Antibody Fv variants against a bacterial SpoVG family protein

The starting design was an Fv modelled against a helical stretch of a bacterial SpoVG family protein, with its heavy chain CDR3 reaching onto the neighbouring strands. All structures and outcomes here were computed, and none was measured in an experiment.

Target: MDSMTLNIPISDVKVRLVNNGTDALVAWASCVVSGAIKLDNIAIRRGQDGSLFLTYPNKRIEPTGRTHSYFHPISSEAAEAVQNAILTQLAALARAAQAQEDRVS

Starting design: VH: QVQLKQSGAELVRPGASVKLSCKASGYTFTKHYMNWLKKRPGQGLEWIARIDPEDGETYYNENFKDKATLTAEKSSSNVYMQLSSLTSEDSAVYFCARGLSKDGFLPLISALVWGTGTTVTVSS VL: DIVMTQSQKFMSTSGGDRVSITCKTSQNVGYLVAWFQQKPGQSPKLLIYSASLRDTGVSDRFTGSGSGTEFIFTISYAQSEDLADYFCHQSYALPYTFGAGTKLELK

Predicted starting complex, target first:
């Protein structure tokens, strides 16, 4: 078997838009990894160029001000799986919202 | 319903200028950027620029900053693109296009609704 | 600028076959890739956004996949109404860029 090819199923994706949040914070997300582990409090953020990215829950380490994630993907495959699932759900919600606005007009 | 109606075909001489229009209807004009794009036969689309109709703020592709000028007229829901110093390389079909609202998730869908297109032909 | 490369300029179909078009990007664009269809004399039509989501009203014969730097657009059971130009688009960074397109033709 190819032991380096891991299936990382992401399920139960939930996205909650932030009403009147900062320009950088768009939404909160959660998902379930491999049907077994819930990842919660993942932030969806917008950069100054308008790009969207995820940040994982973290704490600030004093006195340096550095941050440590409580959890985060440790491979590119895992990072892409989580990001793809969450931002795909956001995209579907955004498209549906736009369709509703366009129908009302 | 959402529509983007573009002005009719243009036949122009090299060195001249032309002003193309895109009339938006069926949505809140100021909530969305308006994009302009160029399509030449056998080539891919090129994104020219976008304009925020609320305040007139623009962002240009560097390759078009000396070629194209975008303006918007809120009272008529029109966006205009002026092309200057025309050459045969400017012969193309030009489209306006609107994506999702500028306040949220713009990168997800940048061009959802497309205008009807305006053919510009530059000939001597 | 992010270069979007579609290596096949033309593809042929006999009808009923599976057609796949690849788009490679010069840098990671996440999943912020869309696929458009354009028929002669018409405006582009959005088929796929966010790499894999079909727009409303788009046949389930059209699928998209990929992330990062390589994306694939697939037509299952190609039909005569699918003869068109197909091109990828990234909205990850300005300036937005497009692939040069792939023309699907009858064999």
């Amino acid at each position: 078997m190819d032991s380096m090819t891991l299936n990382i199923p992401i399920s139960d994706v939930k996205v909650r838009l932030v009403n009147n949040g900062t320009d950088a914070l768009v939404a909160w997300a959660s998902c379930v990894v491999s049907g077994a582990i819930k990842l919660d409090n993942i932030a969806i953020r917008r950069g100054q160029d308008g790009s969207l990215f995820l940040t994982y829950p973290n704490k600030r380490i004093e006195p340096t001000g550095r941050t440590h994630s409580y959890f985060h993907p440790i491979s590119s495959e895992a990072a892409e799986a989580v990001q793809n699932a969450i931002l795909t759900q956001l995209a579907a919600l955004a498209r549906a919202a736009q369709a509703q606005e366009d129908r009302v007009s | 319903q959402v529509q983007l109606k573009q002005s009719g075909a243009e036949l122009v001489r090299p060195g001249a200028s032309v002003k193309l229009s895109c009339k938006a209807s069926g949505y809140t004009f100021t909530k969305h950027y308006m994009n302009w794009l160029k399509k030449r036969p056998g080539q891919g689309l090129e994104w020219i620029a976008r304009i925020d109709p609320e305040d007139g703020e623009t962002y240009y592709n560097e390759n078009f900053k000396d070629k194209a000028t975008l303006t918007a007229e809120k009272s008529s829901s029109n966006v205009y693109m002026q092309l200057s110093s025309l050459t045969s390389e400017d012969s193309a079909v030009y489209f306006c296009a609107r994506g999702l609202s500028k306040d949220g998730f713009l990168p997800l869908i940048s061009a959802l609704v497309w205008g009807t297109g305006t053919t510009v032909t530059v000939s001597s | 600028d992010i270069v979007m490369t579609q290596s096949q300029k033309f593809m042929s179909t006999s009808g009923g076959d599976r057609v796949s078009i690849t788009c490679k990007t010069s840098q990671n664009v996440g999943y912020l890739v869309a696929w458009f269809q354009q028929k002669p004399g018409q405006s582009p039509k959005l088929l796929i956004y966010s790499a894999s989501l079909r727009d409303t009203g788009v046949s389930d014969r059209f699928t998209g996949s990929g992330s990062g730097t390589e994306f694939i657009f697939t037509i299952s059971y190609a039909q005569s109404e699918d003869l068109a130009d197909y091109f990828c688009h990234q909205s990850y960074a300005l300036p937005y860029t497009f692939g040069a397109g792939t023309k699907l033709e009858l064999k």

Binder residues are marked HC (heavy chain) or LC (light chain), and unmarked residues belong to the target. Numbering is sequential along each chain, not by an antibody scheme.

HC Phe105 lay against Leu17, Val26, Leu90 and Ala94, and HC Leu108 against Leu52, Leu90 and Ala91. LC Tyr31 touched Leu87, while LC Leu53 covered Thr88, Ala91 and Ala92. Arg95 was flanked by HC Ile109, HC Leu112 and LC Tyr49, and formed a salt bridge with LC Asp55. Further along, HC Lys31 paired with Glu101 and HC Arg98 with Asp102. This design was the first baseline, and each variant was built on, and compared with, the best so far.

1. HC G104S/L108D with LC D55I ranked far lower, and no reliable pose emerged. HC Leu108 had sat on a nonpolar patch, where a carboxylate would probably be costly to bury. LC Ile55 could not replace the salt bridge to Arg95, and HC Ser104 restricted a backbone that had hydrogen-bonded to Arg46. Any of these could have contributed.

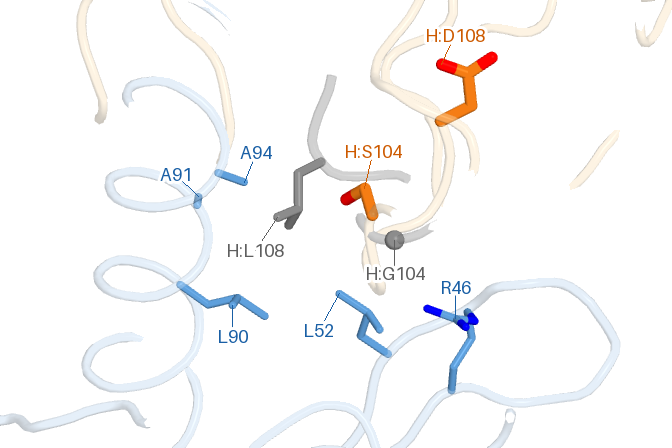
HC L108D and G104S laid onto the baseline pose near Arg46, Leu52, Leu90 and Ala91, with old side chains gray, new ones orange and target residues blue. Each close-up shows one of several predicted models, with close polar atoms joined by dashes; the text goes by what most predictions agree on, which may be fewer bonds.

2. LC Y31L was a large predicted gain. The tyrosine had packed against Leu87, and the leucine kept that contact while adding Asn84. A compact, branched side chain apparently fitted this part of the helix better than a long aromatic one. This became the baseline.

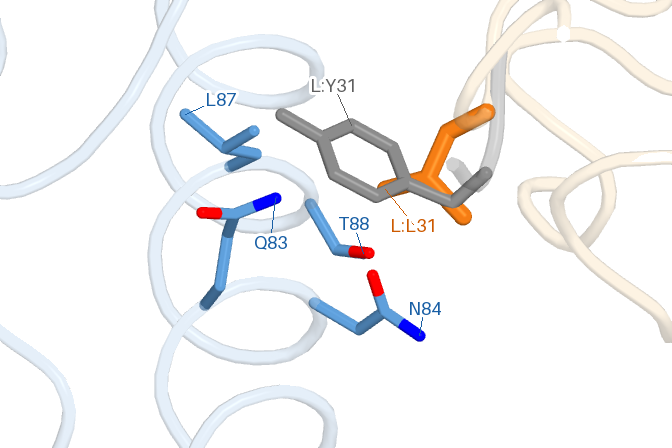
LC Y31L beside Gln83, Asn84, Leu87 and Thr88.

3. HC L100Y/F105P with LC L31N came out far behind in the prediction. HC Tyr100 moved from the leucine's contact with Gln98 to Ala94 and Arg95, and HC Pro105 touched Ala94 but no longer Val26. LC Asn31 traded packing on Asn84 and Leu87 for hydrogen bonds to the Asn84 backbone and Thr88. Such bonds compete with water and may not have repaid the lost packing.

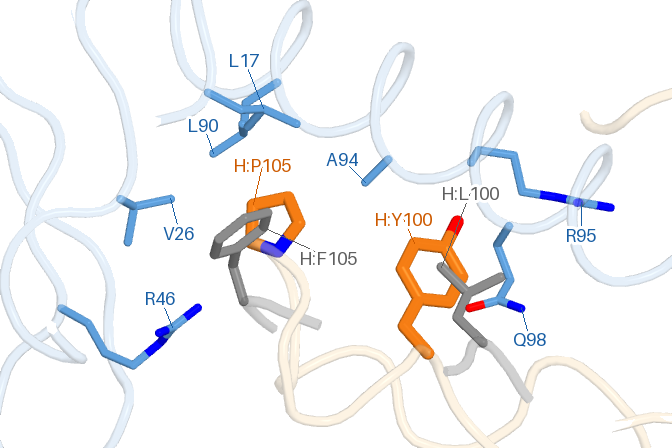
HC F105P and L100Y with Leu17, Val26, Leu90, Ala94, Arg95 and Gln98.

4. HC K31T/I109D with LC S52Y was a much poorer predicted binder, and its placement was uncertain. The changes removed the charge paired with Glu101, replaced nonpolar packing on Arg95 with an acid, and put a large ring where LC Ser52 had only grazed Thr88. Their separate effects could not be told apart.

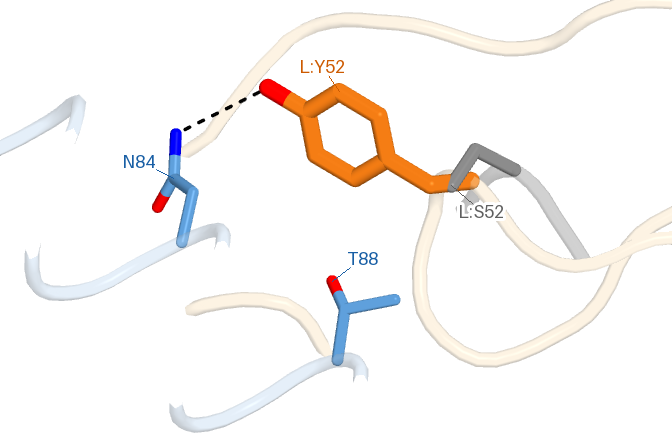
LC S52Y near Asn84 and Thr88.

5. HC S101I/L108V with LC L31Q was predicted to bind far more weakly, with no dependable pose. In the baseline, HC Ser101 hydrogen-bonded to Gln98 through its backbone and HC Leu108 rested on Ala91. Valine has less reach, and LC Gln31 brought a polar amide to the Leu87 site, so poorer nonpolar coverage was a plausible cause.

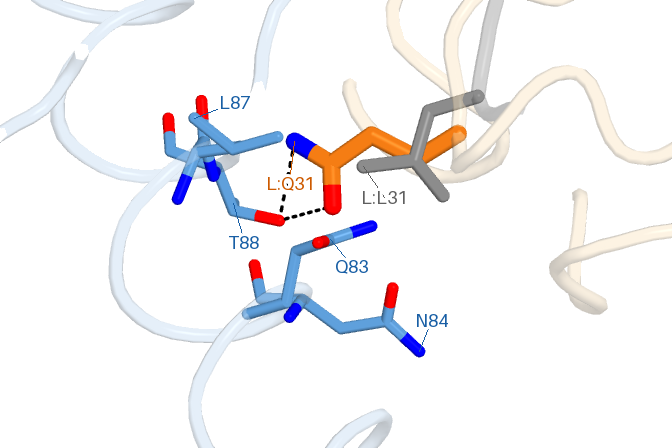
LC L31Q beside Gln83, Asn84, Leu87 and Thr88.

6. HC R98S ranked far lower, and the Fv could no longer be placed with confidence. The arginine had formed a salt bridge with Asp102, for which serine has neither the length nor the charge. As the only change, it suggested that this pairing anchored the complex, although the arginine may also have supported the base of its loop.

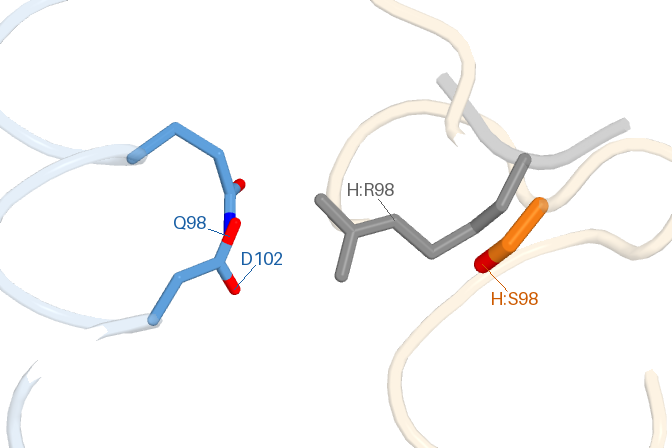
HC R98S laid onto the baseline pose near the target's Gln98 and Asp102.

7. HC G104P left the prediction about level. The glycine had only brushed Arg46 in this baseline, and the proline packed against Val26, while LC Leu31 lost contact with Leu87. The gain and loss may have cancelled, and the baseline kept its glycine.

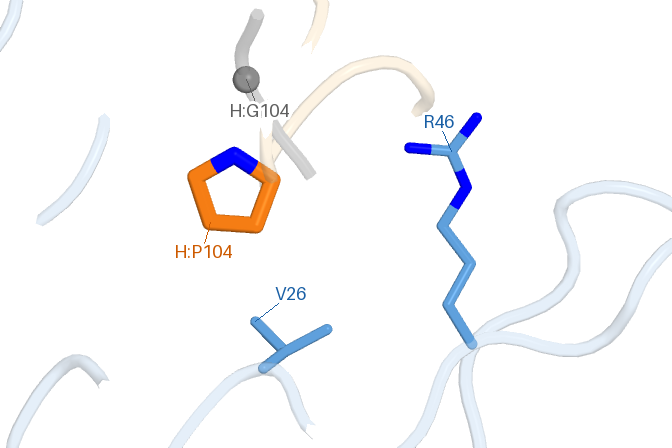
HC G104P with Val26 and Arg46.

8. HC I109L/L112F with LC L31K was a large predicted loss. Both HC positions lost their steady packing on Arg95 despite staying hydrophobic, which suggested that shape mattered there. LC Lys31 kept Asn84 but not Leu87, and LC Leu53 came off Ala91. A hydrogen bond appeared between LC Asn28 and Glu80.

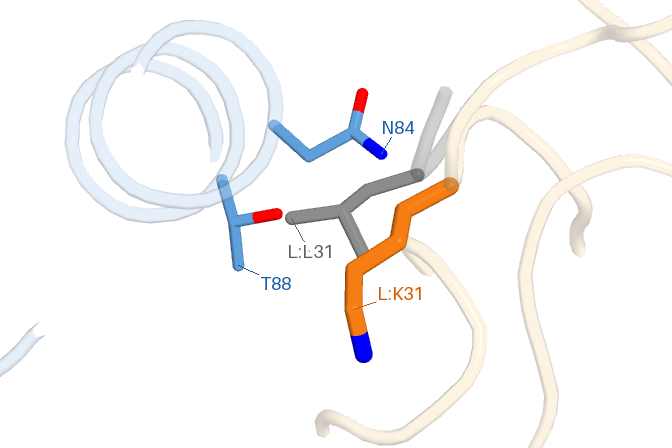
LC L31K near Asn84 and Thr88, with the old binder laid onto the new pose.

9. HC F105Y with LC L53A/D55S fell far behind in the prediction and gave no trustworthy pose. Tyrosine added a hydroxyl to a ring that had sat among Leu17, Val26 and Leu90. The LC changes shortened the side chain covering Thr88, Ala91 and Ala92 and removed the charge opposite Arg95, so several sites may have suffered at once.

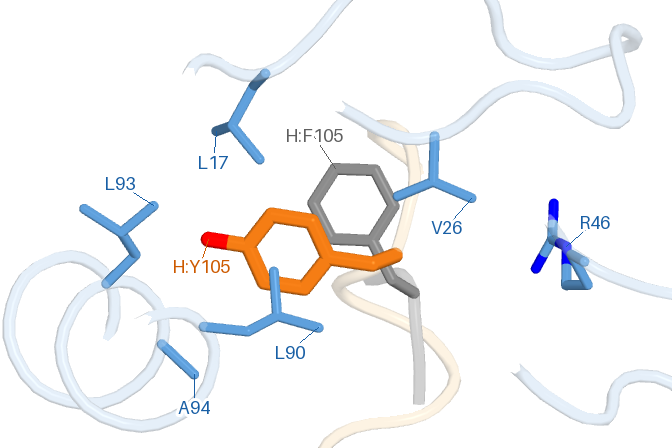
HC F105Y with Leu17, Val26, Arg46, Leu90, Leu93 and Ala94.

10. HC F105L with LC Y49M/D55W ranked lower. HC Leu105 kept Leu17 and Leu90, exchanging Val26 for Ala94. LC Met49 lost Ala91, and LC Trp55 replaced the salt bridge with packing on Arg95, Gln98 and Ala99. Arg95 also gained a hydrogen bond to the LC Arg54 backbone but lost HC Leu112. The rebuilt surroundings may have suited the arginine less well than a nearby counter-charge.

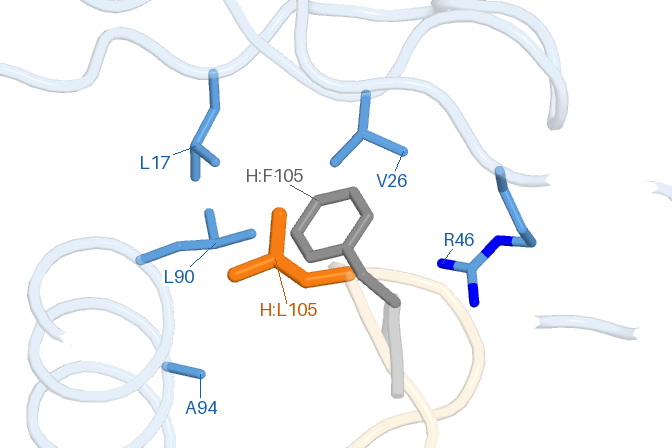
HC F105L with Leu17, Val26, Arg46, Leu90 and Ala94.

11. HC L100D/F105Y with LC L53T was a far poorer predicted binder, with an unresolved pose. Each change made a packing residue more polar: HC Leu100 on Gln98, HC Phe105 by Leu17, Val26 and Leu90, and LC Leu53 on the helix. The combined cost of stripping water from those groups could explain the result.

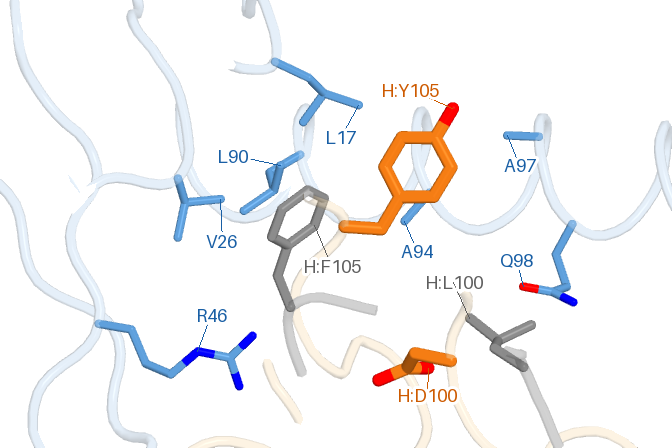
HC F105Y and L100D with Leu17, Val26, Leu90, Ala94, Ala97 and Gln98.

12. HC R98Y/F105R/L106I came out far behind in the prediction. HC Tyr98 scarcely reached Asp102, and the bridge from HC Lys31 to Glu101 also disappeared. HC Arg105 gave up nonpolar packing for a hydrogen bond to the Val18 backbone. HC Ile106 added Val26 and Leu90 to the Leu52 contact, and HC His32 bonded to Gln98, but these evidently did not compensate. The result was consistent with variant 6.

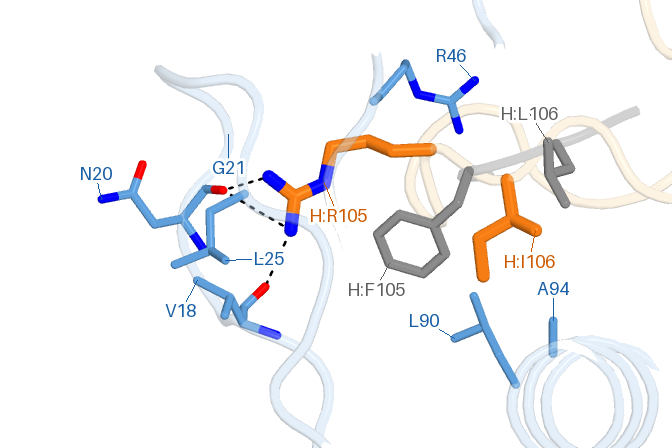
HC F105R and L106I with Val18, Asn20, Leu25, Arg46, Leu90 and Ala94.

13. HC L106I with LC Y49T/Y92V was predicted to bind much more weakly. HC Ile106 added Leu90, and HC Ile109 reached Ala91. However, LC Thr49 lost Ala91 and hardly met Arg95, while LC Val92 lost a marginal contact with Asp49 and Ser51. HC Leu100, Phe105 and Leu112 came off Gln98, Val26 and Arg95, respectively. Removing the LC Tyr49 ring may have loosened the surrounding packing.

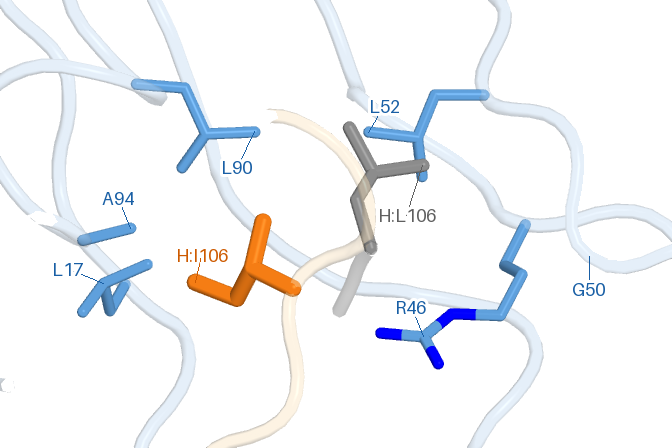
HC L106I with Leu17, Arg46, Leu52, Leu90 and Ala94.

14. LC L53H was a predicted loss. Histidine still packed on Thr88 and Ala92 and hydrogen-bonded to the Thr88 backbone, but it lost Ala91. Elsewhere, the HC Asp103 backbone bonded to Arg46. The rigid ring perhaps fitted the helix surface less well than leucine.

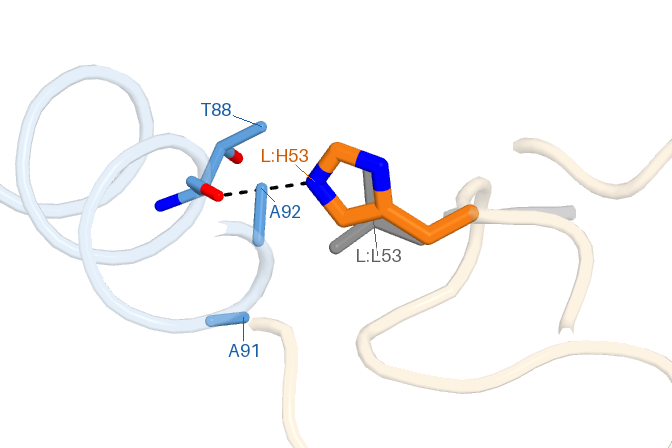
LC L53H against Thr88, Ala91 and Ala92.

15. HC S101P with LC L31Y/L53N ranked far lower. HC Pro101 packed on Gln98 in place of the backbone hydrogen bond. LC Asn53 exchanged its packing for a bond to the Thr88 backbone, while LC Tyr49 gained Ala92 and the HC Gly26 backbone bonded to Ser105. LC Tyr31 touched Asn84 but not Leu87, and this reversal of variant 2 probably explained part of the drop.

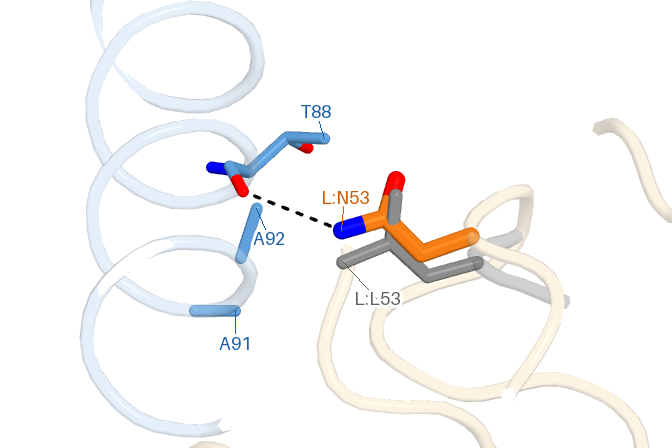
LC L53N beside Thr88, Ala91 and Ala92.

16. HC F105L/L106Y/L108W came out ahead in the prediction. HC Leu108 had touched only Ala91, whereas the tryptophan spanned Leu52, Leu87, Leu90 and Ala91. HC Tyr106 added Ser51 to the Leu52 contact. HC Leu105 lost Leu17 and Val26 but kept Leu90 and its backbone bond to Arg46. The larger rings plausibly covered the nonpolar patch between strand and helix more fully, though no change was tested alone. All three were carried forward.

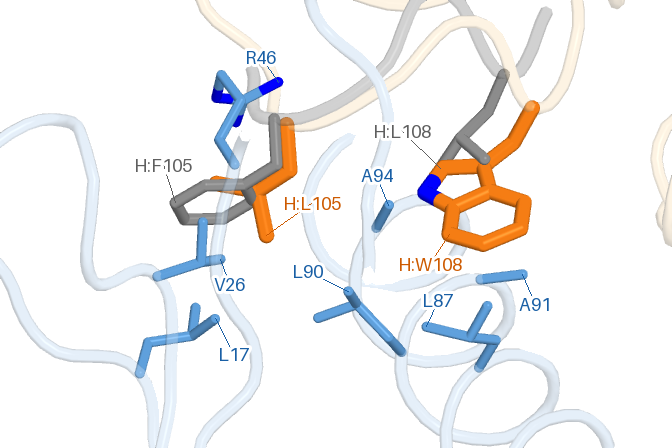
HC F105L and L108W with Leu17, Val26, Arg46, Leu87, Leu90 and Ala91.

17. HC H32T/L105F with LC L53N was a better predicted binder. HC Thr32 lost the histidine's faint contact with Gln98, and the restored HC Phe105 kept the backbone bond to Arg46 without packing on Leu90. As in variant 15, LC Asn53 swapped packing for a bond to the Thr88 backbone, and LC Tyr49 gained Ala92. These contacts did not clearly explain the improvement. All three changes were kept.

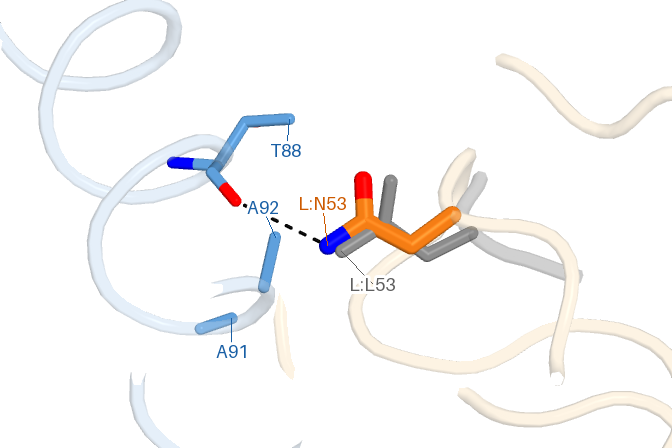
LC L53N with Thr88, Ala91 and Ala92.

Variant 17 was the best design overall, with a confidently modelled interface and a far higher predicted rank than the start. Its net changes were HC H32T/L106Y/L108W and LC Y31L/L53N.

Final design: VH: QVQLKQSGAELVRPGASVKLSCKASGYTFTKTYMNWLKKRPGQGLEWIARIDPEDGETYYNENFKDKATLTAEKSSSNVYMQLSSLTSEDSAVYFCARGLSKDGFYPWISALVWGTGTTVTVSS VL: DIVMTQSQKFMSTSGGDRVSITCKTSQNVGLLVAWFQQKPGQSPKLLIYSASNRDTGVSDRFTGSGSGTEFIFTISYAQSEDLADYFCHQSYALPYTFGAGTKLELK

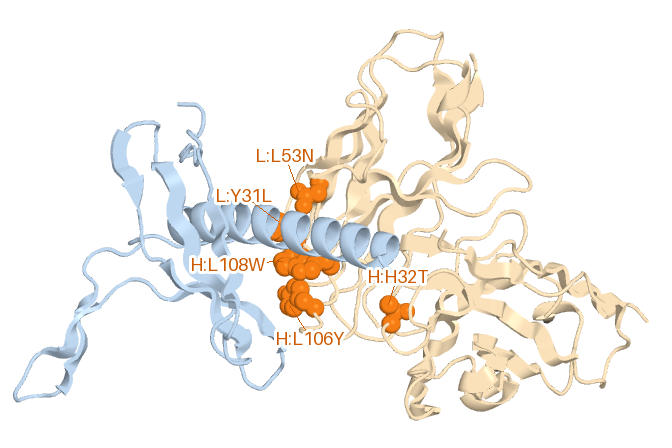
The final complex, with the target pale blue, the binder pale orange and side chains that differ from the start as orange spheres.

The predictions favored broad nonpolar coverage of this target, held between charge pairs. Single changes gave the firmest evidence: leucine at LC 31 against Asn84 and Leu87, and arginine at HC 98 opposite Asp102. Combined changes supported HC Trp108 across Leu52, Leu87, Leu90 and Ala91, with HC Tyr106 beside it. Around Arg95, the favored designs all kept HC Ile109 and Leu112, the ring of LC Tyr49 and the acid of LC Asp55. The HC CDR3 backbone supplied hydrogen bonds to Arg46 and Gln98.

Phenylalanine and leucine both appeared at HC 105 in predicted gains. At LC 53, leucine or a small hydrogen-bonding asparagine was compatible with a high rank, whereas histidine ranked lower. The predictions argued against losing the Asp102 pairing or putting tyrosine at LC 31. Less directly, they also disfavored polar or charged side chains at LC 31 and HC 108, and disturbing the residues around Arg95.